# Fitting a nanobody to a Pectobacteriaceae family 2 glycosyl transferase

How does a binder hold a surface where oily side chains lie among polar groups? This site on a family 2 glycosyl transferase from Pectobacteriaceae presents a largely hydrophobic helix beside loops bearing asparagines, hydroxyl groups and charges. Covering the oily parts is generally rewarding, but polar atoms that lose their water need new partners.

Target sequence: MKIEVLISTMNEGLKNINLVNYWDYLIIHQVTDNKNVEYQLFYESVLASTNVRYIQMDAVGLSISRNKALENSVGDFLWIMDDDVIIHDDAFKRICELIEKNCNYDVFVLNHSDDVNIKKTNKKYREHNMFSSASISSIDILMNRKLVESGIRFDRRFGLGTTLPSGEEYIFITDALKKNFCVLQTDLVVSYHPPFSSGLDFFSSENKIAAKVEMFKRIFGFKGRLLAIAFFIKKFPKYAFSGSFNRVFKVVLKRALFRYP

Starting nanobody: EVQLLESGGGEVQPGGSLRLSCAASGFTFSKYNMSWYRQAPGKQREWVSVIITNGVTLYAESVKGRFTISRDNAKNTLYLQMSSLRAEDTAVYYCVRHDVGEFDGPDRPVWYWGQGTLVTVKP

This is the structural model for those sequences.
């Protein structure tokens, strides 16, 4: 069984990658600063190995990078990863045992922590649905290659580096659910990621607000407009007192209540 | 058995200098690319410098012009000469042996890490 770690990185982020034992790696490197030759030499000097592959590209967008990785992947299972995540030394053994014991699932939702000593969460083993999968982080997605073979890809309109800068992972997982793939939540903490707060800001720009609205519409169709409105009503306290209310109201009105293309 | 033992860490004033050493054993030292990495408290490990088997060196932008990596293949020793030290250079410094990239190898990438040596630049 081959488990392939699919790393997306950009420019100097290549130098953050730390390789750990047992994994096959595919690195997709977006280069936009014209340092292609320097980065190639760094790869050859530090990262290159029998089980490591490296592809440079000049297109921008996290979803485009991840799709490039999926399209070039050869592993039986594929683990979506960023350049600043540290995989625990015992992760390979634990993931192999997880897969063997749960052979009827197609996607495993792993966990990360900002504490290297945490090995489990309080989350229960449960099958995800169209609603519970909203909480899934991209670096926790371990998928059977059957998803890729079925044609599932990240929606290029969404994600970092686009005008709709979030929602790509929820769309990806719900596309899998729509094709009747089974998604299992696990309690395994297998990676370390430093503290990160960017996911809490869904309202500081029109693009961020638009991304949430368009994400719900993409996932749920017409009903998604109602769900987007409900989401922003529920989240009112988070944006009302930061001076963002008018921006949120304007964008939600335009995209959820009027028939925006 | 691959062993990497760092030494030369300590306390130093801003603007000062230190020389780190890494004694290597259990493998043919001259066949491997070697790096220094560092980890500041509460931060991720950060690549500092690499020296390739043919003598070519690369440096992280934050240390260019201040740090010099070198190796002595006769003594199986890797060095890092640090100068113009700053508070942000405070970290545990690790010696790392990289893989040789052999196609036929049955193994996944196998980096070997030393235990580290602490460098403290006083405020």
């Amino acid at each position: 069984m081959k488990i392939e770690v699919l790393i997306s990185t950009m420019n100097e982020g290549l130098k953050n990658i730390n390789l750990v034992n047992y994994w096959d790696y595919l690195i997709i490197h977006q280069v936009t600063d014209n340092k292609n030759v320097e980065y190639q030499l760094f790869y050859e000097s530090v990262l290159a190995s029998t089980n490591v592959r490296y592809i440079q590209m000049d297109a921008v967008g996290l979803s485009i990078s991840r799709n490039k990785a999926l399209e070039n992947s050869v592993g039986d299972f594929l683990w979506i990863m960023d350049d600043d995540v540290i995989i625990h030394d015992d992760a390979f053994k634990r993931i192999c045992e997880l897969i063997e014991k749960n052979c009827n699932y197609d996607v495993f939702v792993l966990n990360h922590s900002d504490d290297v000593n945490i090995k489990k969460t309080n989350k229960k083993y449960r099958e995800h649905n169209m609603f519970s999968s909203a909480s899934i982080s991209s670096i926790d997605i371990l998928m059977n290659r059957k998803l890729v073979e079925s044609g599932i890809r990240f929606d290029r309109r969404f994600g970092l580096g686009t005008t709709l800068p979030s929602g790509e992972e929820y769309i990806f997982i719900t596309d899998a659910l729509k094709k009747n793939f089974c998604v299992l939540q696990t309690d395994l903490v297998v990676s370390y990621h430093p503290p990160f707060s960017s996911g809490l800001d869904f309202f500081s720009s029109e693009n961020k607000i638009a991304a949430k609205v368009e994400m719900f519409k993409r996932i749920f169709g017409f009903k998604g407009r109602l769900l987007a409105i409900a989401f922003f009503i529920k989240k009112f306290p988070k944006y009302a007192f930061s001076g963002s209310f008018n921006r949120v109201f304007k964008v939600v009105l335009k995209r959820a209540l009027f028939r925006y293309p | 058995e691959v062993q990497l033992l760092e030494s030369g860490g300590g306390e130093v004033q801003p603007g000062g200098s230190l020389r780190l050493s890494c004694a290597a054993s259990g493998f043919t030292f001259s066949k491997y690319n070697m790096s220094w990495y560092r980890q500041a408290p509460g931060k991720q490990r950060e690549w500092v410098s690499v020296i390739i088997t043919n003598g070519v060196t690369l440096y992280a932008e934050s240390v260019k012009g201040r740090f010099t990596i070198s190796r002595d293949n006769a003594k199986n020793t890797l060095y890092l000469q640090m100068s113009s030290l700053r508070a942000e250079d405070t970290a545990v410094y690790y010696c790392v042996r990289h893989d040789v990239g052999e196609f036929d190898g049955p193994d996944r990438p196998v980096w070997y890490w030393g235990q580290g040596t602490l460098v403290t630049v006083k405020p």

Numbering runs sequentially along each chain and follows no antibody scheme. All structures and outcomes here come from computation, and none from experiment. Each variant is compared with the baseline, the best design so far, and its replacements are kept only if it comes out ahead.

## Ile52Tyr

Binder Ile52, in CDR2, rests against target Ser45. What happens with a tyrosine here?

Result: The replacement is predicted to be severely damaging. The nanobody can no longer be placed reliably, perhaps because the ring is too bulky beside the helix.

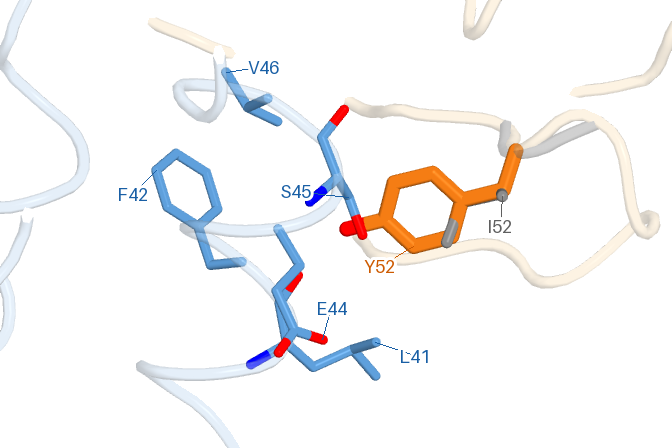
Ile52Tyr laid onto the earlier pose, with the old side chain gray, the new one orange and target residues, including Leu41 and Ser45, blue. Dashes in these pictures mark polar contacts in a single prediction; the text goes by what most predictions agree on, which may be fewer bonds.

## Val100Arg

Binder Val100, in CDR3, has no lasting contact with the target. Does arginine make a difference?

Result: The variant comes out ahead in the prediction and becomes the baseline. Arg100 finds no steady partner either. Binder Gln44 gains contact with target Ile86, and the binder's Arg45 backbone hydrogen-bonds to target Asn18, while binder Trp111 leaves target Val46 and Leu47. These shifts do not clearly explain the gain.

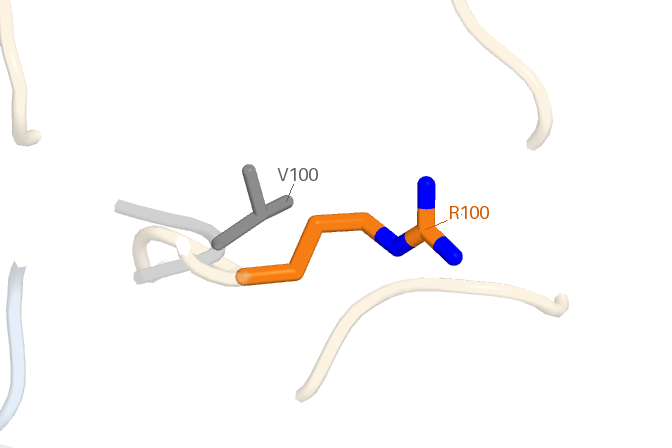
Val100Arg, with no target residue near enough to draw.

## Val56Phe and His98Gln

Binder Val56 grazes target Leu41, while binder His98 lies against target Val46 and hydrogen-bonds to its backbone. How do phenylalanine and glutamine fare?

Result: The pair is computed to be strongly unfavorable, leaving no trustworthy placement. Added bulk, the loss of histidine or both could be responsible.

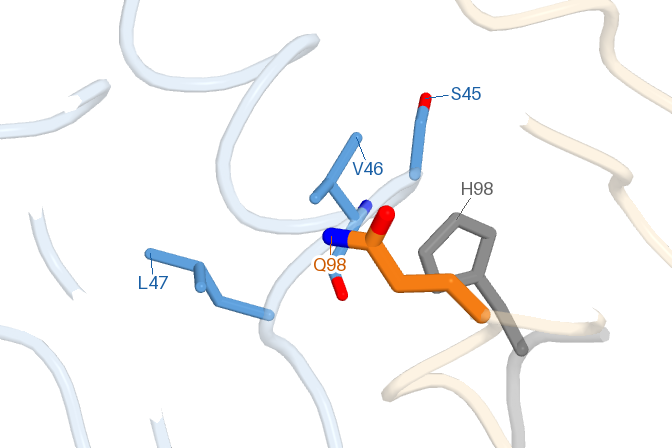
His98Gln laid onto the earlier pose, with target Ser45, Val46 and Leu47.

## Pro106Met

Binder Pro106, in CDR3, just brushes target Tyr22. What does a flexible methionine do?

Result: The variant falls behind in the prediction. Met106 makes no lasting contact, so the loop may give up proline's rigidity for nothing in return.

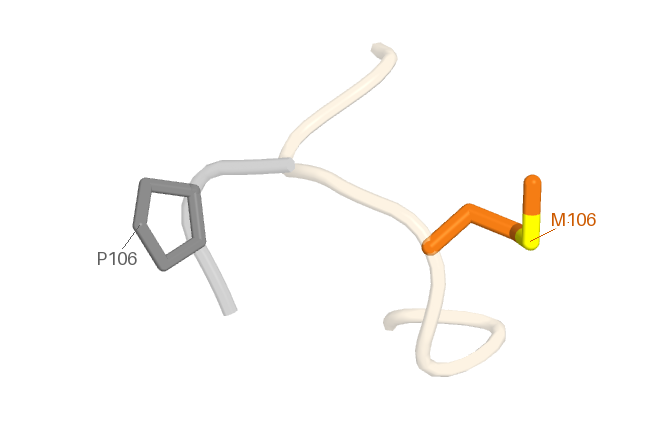
Pro106Met, with the old binder laid onto the new pose and no target residue close enough to show.

## Pro106Arg

The same proline, still at the edge of target Tyr22, now becomes arginine. How does a charge fare here?

Result: The replacement is predicted to be advantageous and joins the baseline. Arg106 lies against target Asp24 and forms a salt bridge with it, and the binder's Phe103 backbone hydrogen-bonds to target Thr50. Together these plausibly outweigh repulsion from nearby target Lys2.

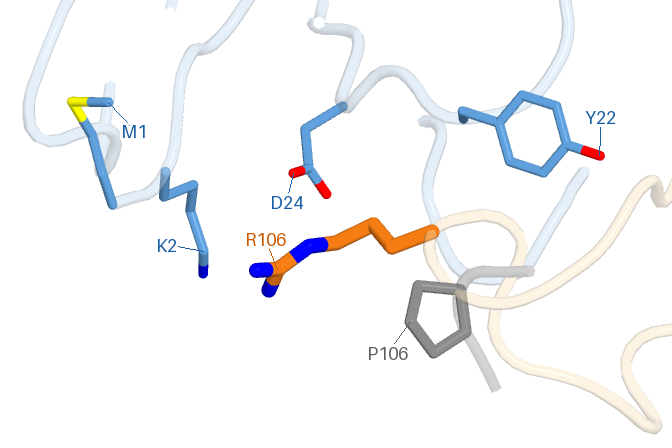
Pro106Arg with target Lys2, Tyr22 and Asp24.

## His98Leu and Gly105Tyr

Binder His98 hydrogen-bonds to the target's Val46 backbone, and the backbone of binder Gly105 bonds to target Tyr22 and Thr50. What follows from leucine and tyrosine?

Result: The prediction puts this variant far behind. Leu98 still meets target Val46, but its side chain cannot hydrogen-bond, and Tyr105 has no stable partner. Lost polar contacts are a likely cause, though the blame cannot be divided.

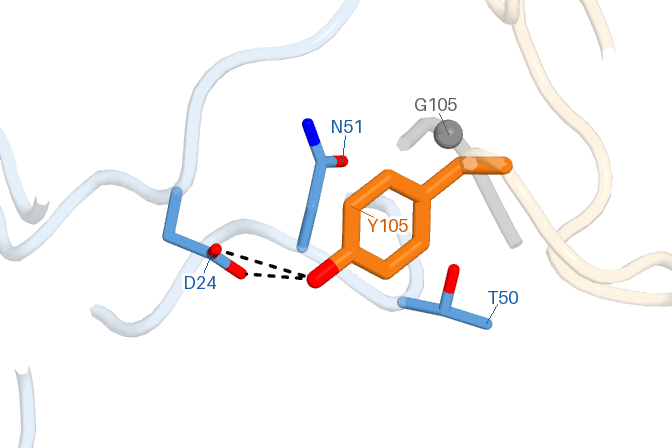
Gly105Tyr with target Asp24, Thr50 and Asn51.

## Asp104Gly

Binder Asp104, in CDR3, makes only glancing contact with target Thr50. What if its side chain is removed?

Result: The change is computed to be unfavorable. The Gly104 backbone hydrogen-bonds to target Thr50, but binder Trp111 loses contact with target Ser49. A looser loop may cost more than the new bond supplies.

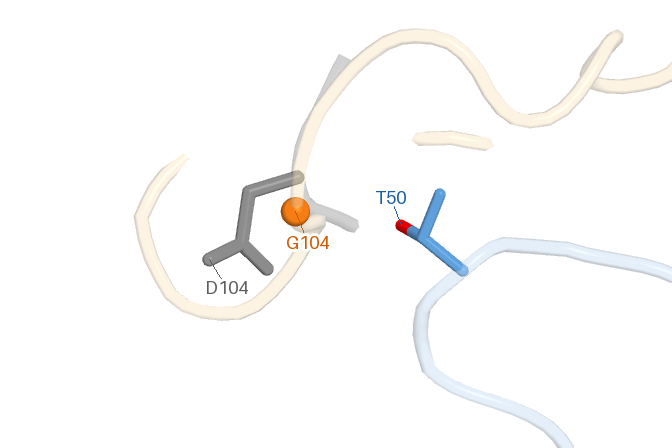
Asp104Gly with target Thr50.

## Asp99Ser and Arg108Ser

Binder Asp99 touches and hydrogen-bonds to target Ser49, while binder Arg108 skims target Tyr22. How does serine serve at both CDR3 positions?

Result: The combination is predicted to be highly damaging. Ser99 stays against target Ser49 without the hydrogen bond, Ser108 holds nothing steadily, and binder Phe103 loses its bond to target Thr50. The loop may be seated less well, through either replacement or both.

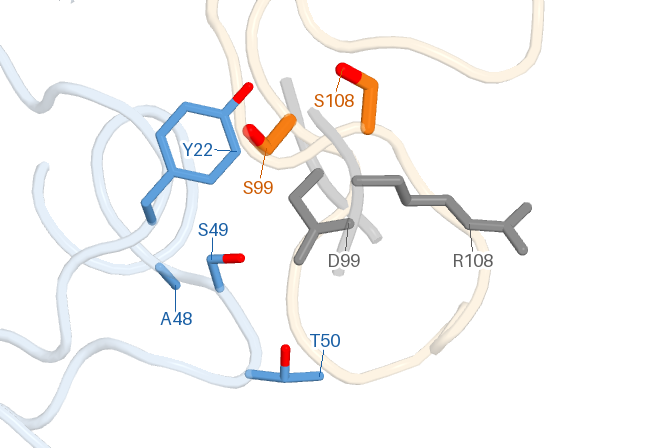
Asp99Ser and Arg108Ser with target Tyr22, Ser49 and Thr50.

## Ser35Ile and Asp104Gly

Binder Ser35, in CDR1, scarcely reaches target Val46, and binder Asp104 still grazes target Thr50. What do isoleucine and glycine do together?

Result: The pair is computed to be favorable, and both enter the baseline. Ile35 presses against target Val46, while Gly104 only brushes target Thr50. Binder His98 shifts its hydrogen bonding to the backbone of target Ser45 and Ala48, and binder Asp99 releases target Ser49. Since Asp104Gly alone falls behind, the gain probably comes from isoleucine's hydrophobic fit.

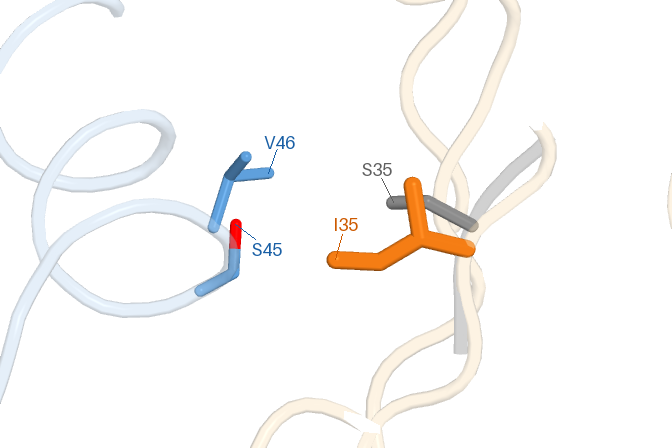
Ser35Ile with target Ser45 and Val46.

## Trp111Gln

Binder Trp111, in CDR3, now covers target Leu19, Val20, Asn21 and Leu47. Its side chain hydrogen-bonds to the target's Val46 backbone, and its own backbone to target Asn21. How does glutamine compare?

Result: It comes out behind in the prediction. Of those contacts, only the backbone bond to Asn21 survives, suggesting that a slim, polar side chain cannot cover this mostly oily patch.

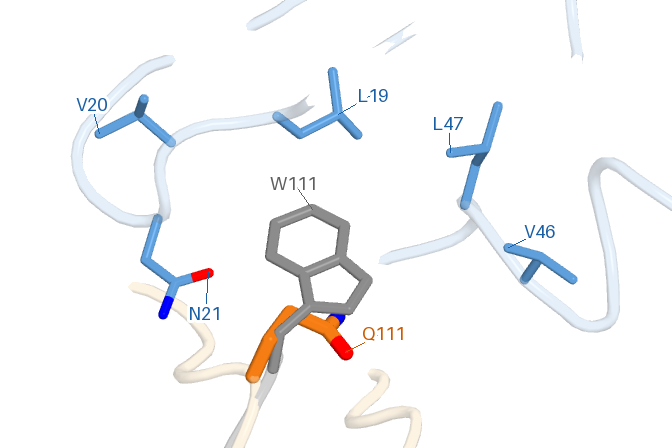
Trp111Gln with target Leu19, Val20, Asn21, Val46 and Leu47.

## Arg100His

In the current baseline, binder Arg100 lies along target Glu44 and hydrogen-bonds to its backbone. What changes with histidine?

Result: The replacement is computed to be unfavorable. His100 settles against target Ala48 instead, probably lacking the reach to bond with Glu44.

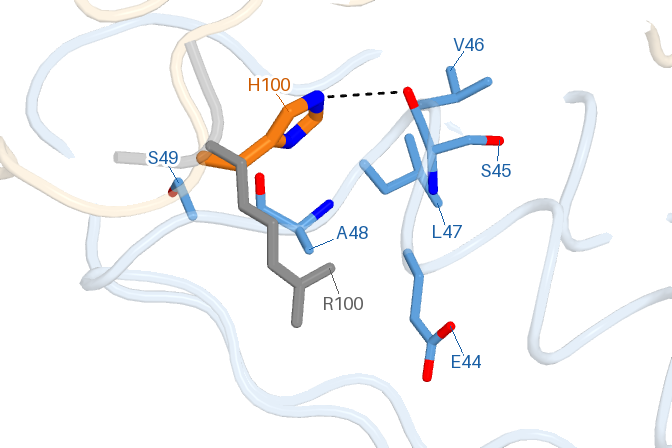
Arg100His with target residues Glu44 through Ser49.

## Trp111Thr

Binder Trp111 spans the target patch around Leu19 and Leu47. What about a small, branched threonine?

Result: The variant trails far behind in the prediction. Thr111 merely skims target Asn21, binder Pro109 leaves target Asn21 and Tyr22, and binder Arg108 takes over from Arg106 at target Asp24. The large ring appears to both cover the patch and position the loop.

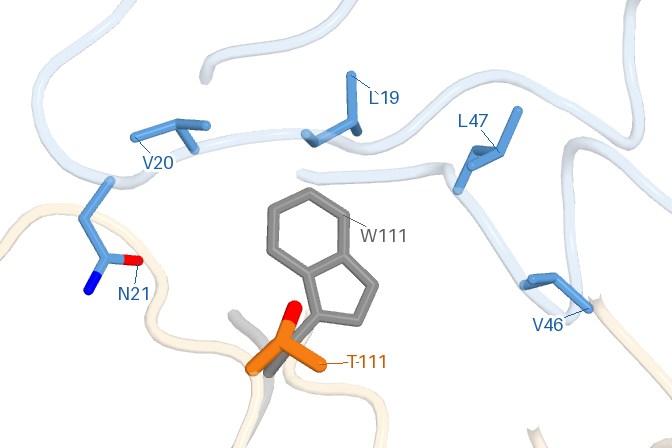
Trp111Thr with target Leu19, Val20, Asn21, Val46 and Leu47.

## Ile52Trp

Binder Ile52 now nestles against target Leu41 and Ser45. How does tryptophan suit this spot?

Result: It is predicted to be severely damaging, and no dependable arrangement of the complex emerges. As with tyrosine, crowding by a large ring is the likely reason.

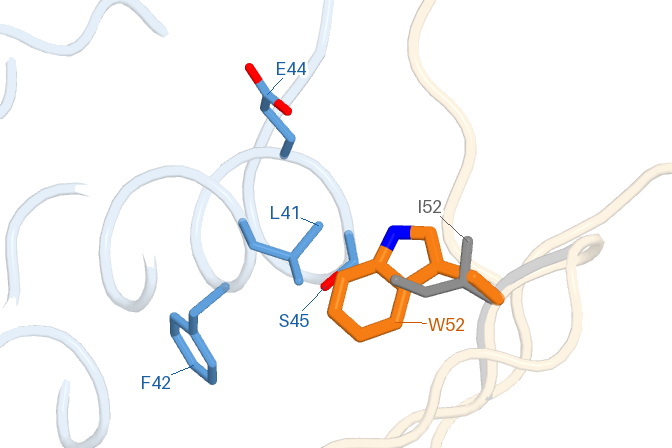
Ile52Trp laid onto the earlier pose, with target Leu41, Phe42, Glu44 and Ser45.

## Pro109Gly

Binder Pro109, in CDR3, sits against target Asn21 and Tyr22. What does glycine bring?

Result: The prediction places it behind the baseline. The Gly109 backbone hydrogen-bonds to target Thr50 and Asn51, but proline's contacts vanish, as does binder Arg106's salt bridge. The proline ring probably supplies both packing and loop shape.

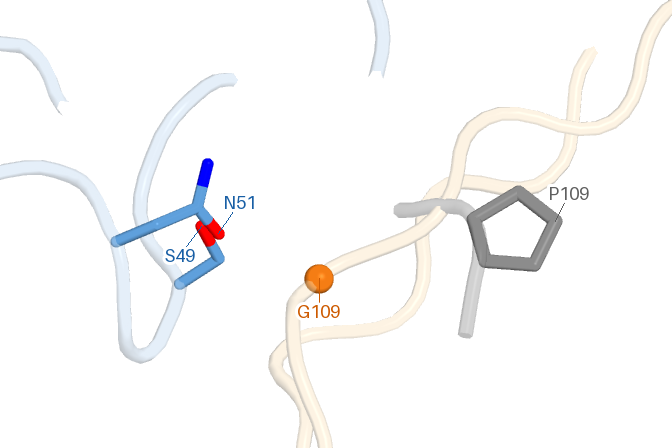
Pro109Gly with target Ser49 and Asn51, the old binder laid onto the new pose.

## Asp107Pro

Binder Asp107, in CDR3, lightly touches target Tyr22. What is the effect of a rigid proline?

Result: It is predicted to be tolerated, with essentially no change, so the baseline keeps Asp107. Pro107 makes the same faint contact. Binder Arg106 loses its salt bridge to target Asp24, perhaps offset by a new backbone hydrogen bond between binder Arg100 and target Thr50.

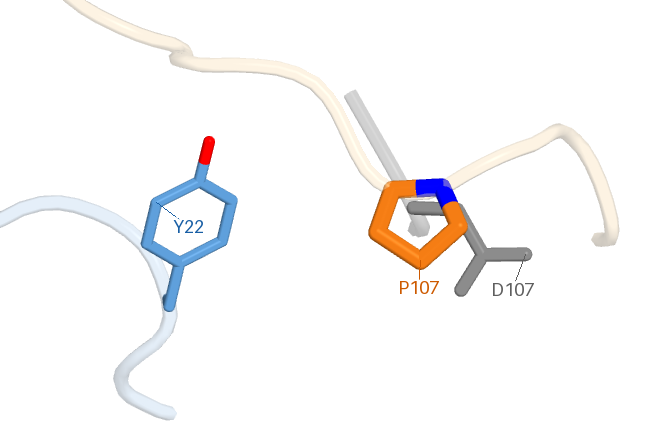
Asp107Pro with target Tyr22.

## Val50Thr

Binder Val50, in CDR2, leans on target Ser45 and Val46. Threonine has nearly the same shape, with a hydroxyl in place of a methyl. Does that matter?

Result: The swap is computed to be strongly unfavorable, and the nanobody's placement becomes uncertain. Burying a hydroxyl against the target's oily Val46 is a plausible cause.

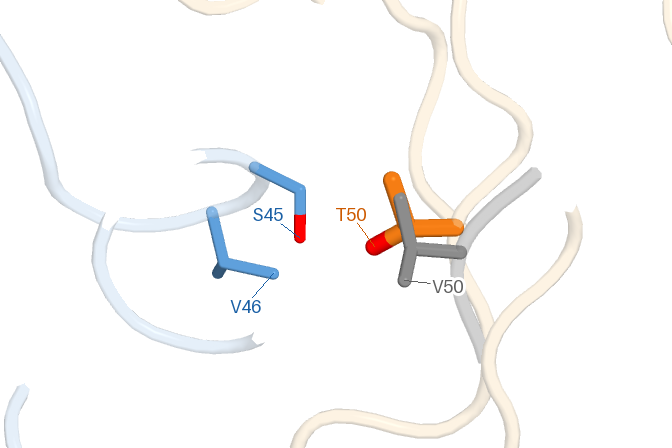
Val50Thr with target Ser45 and Val46.

## What this target wants from a binder

The best design carries Ser35Ile, Val100Arg, Asp104Gly and Pro106Arg. It comes out far ahead of the start in the prediction, with a confidently modelled interface.

Final sequence: EVQLLESGGGEVQPGGSLRLSCAASGFTFSKYNMIWYRQAPGKQREWVSVIITNGVTLYAESVKGRFTISRDNAKNTLYLQMSSLRAEDTAVYYCVRHDRGEFGGRDRPVWYWGQGTLVTVKP

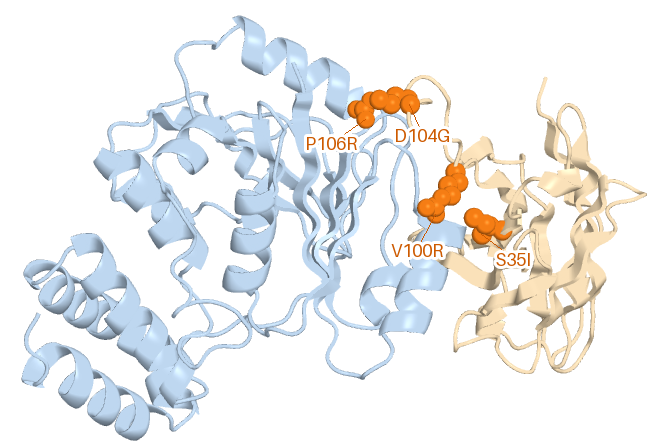
The whole final complex, with the target pale blue, the binder pale orange and side chains that differ from the start as orange spheres.

The predictions favor aliphatic side chains against the target helix around Leu41, Ser45 and Val46, supplied by binder Ile35, Val50 and Ile52. Binder Trp47 and Leu58 also cover this helix, although no variant tests them. Beside it, they favor the broad ring of binder Trp111 over target Leu19, Val20 and Leu47, with binder Pro109 against target Asn21 and Tyr22.

Around this core, the predictions favor polar side chains with reach: binder Arg100 for the target's Glu44 backbone and binder Arg106 near target Asp24. Binder His98 also satisfies the target backbone, though it is only ever replaced alongside another residue.

They disfavor large aromatics at binder position 52, a hydroxyl at 50, smaller polar residues at 111 and glycine at 109. A new hydrogen bond alone does not ensure a predicted gain, particularly when it comes with a more flexible CDR3.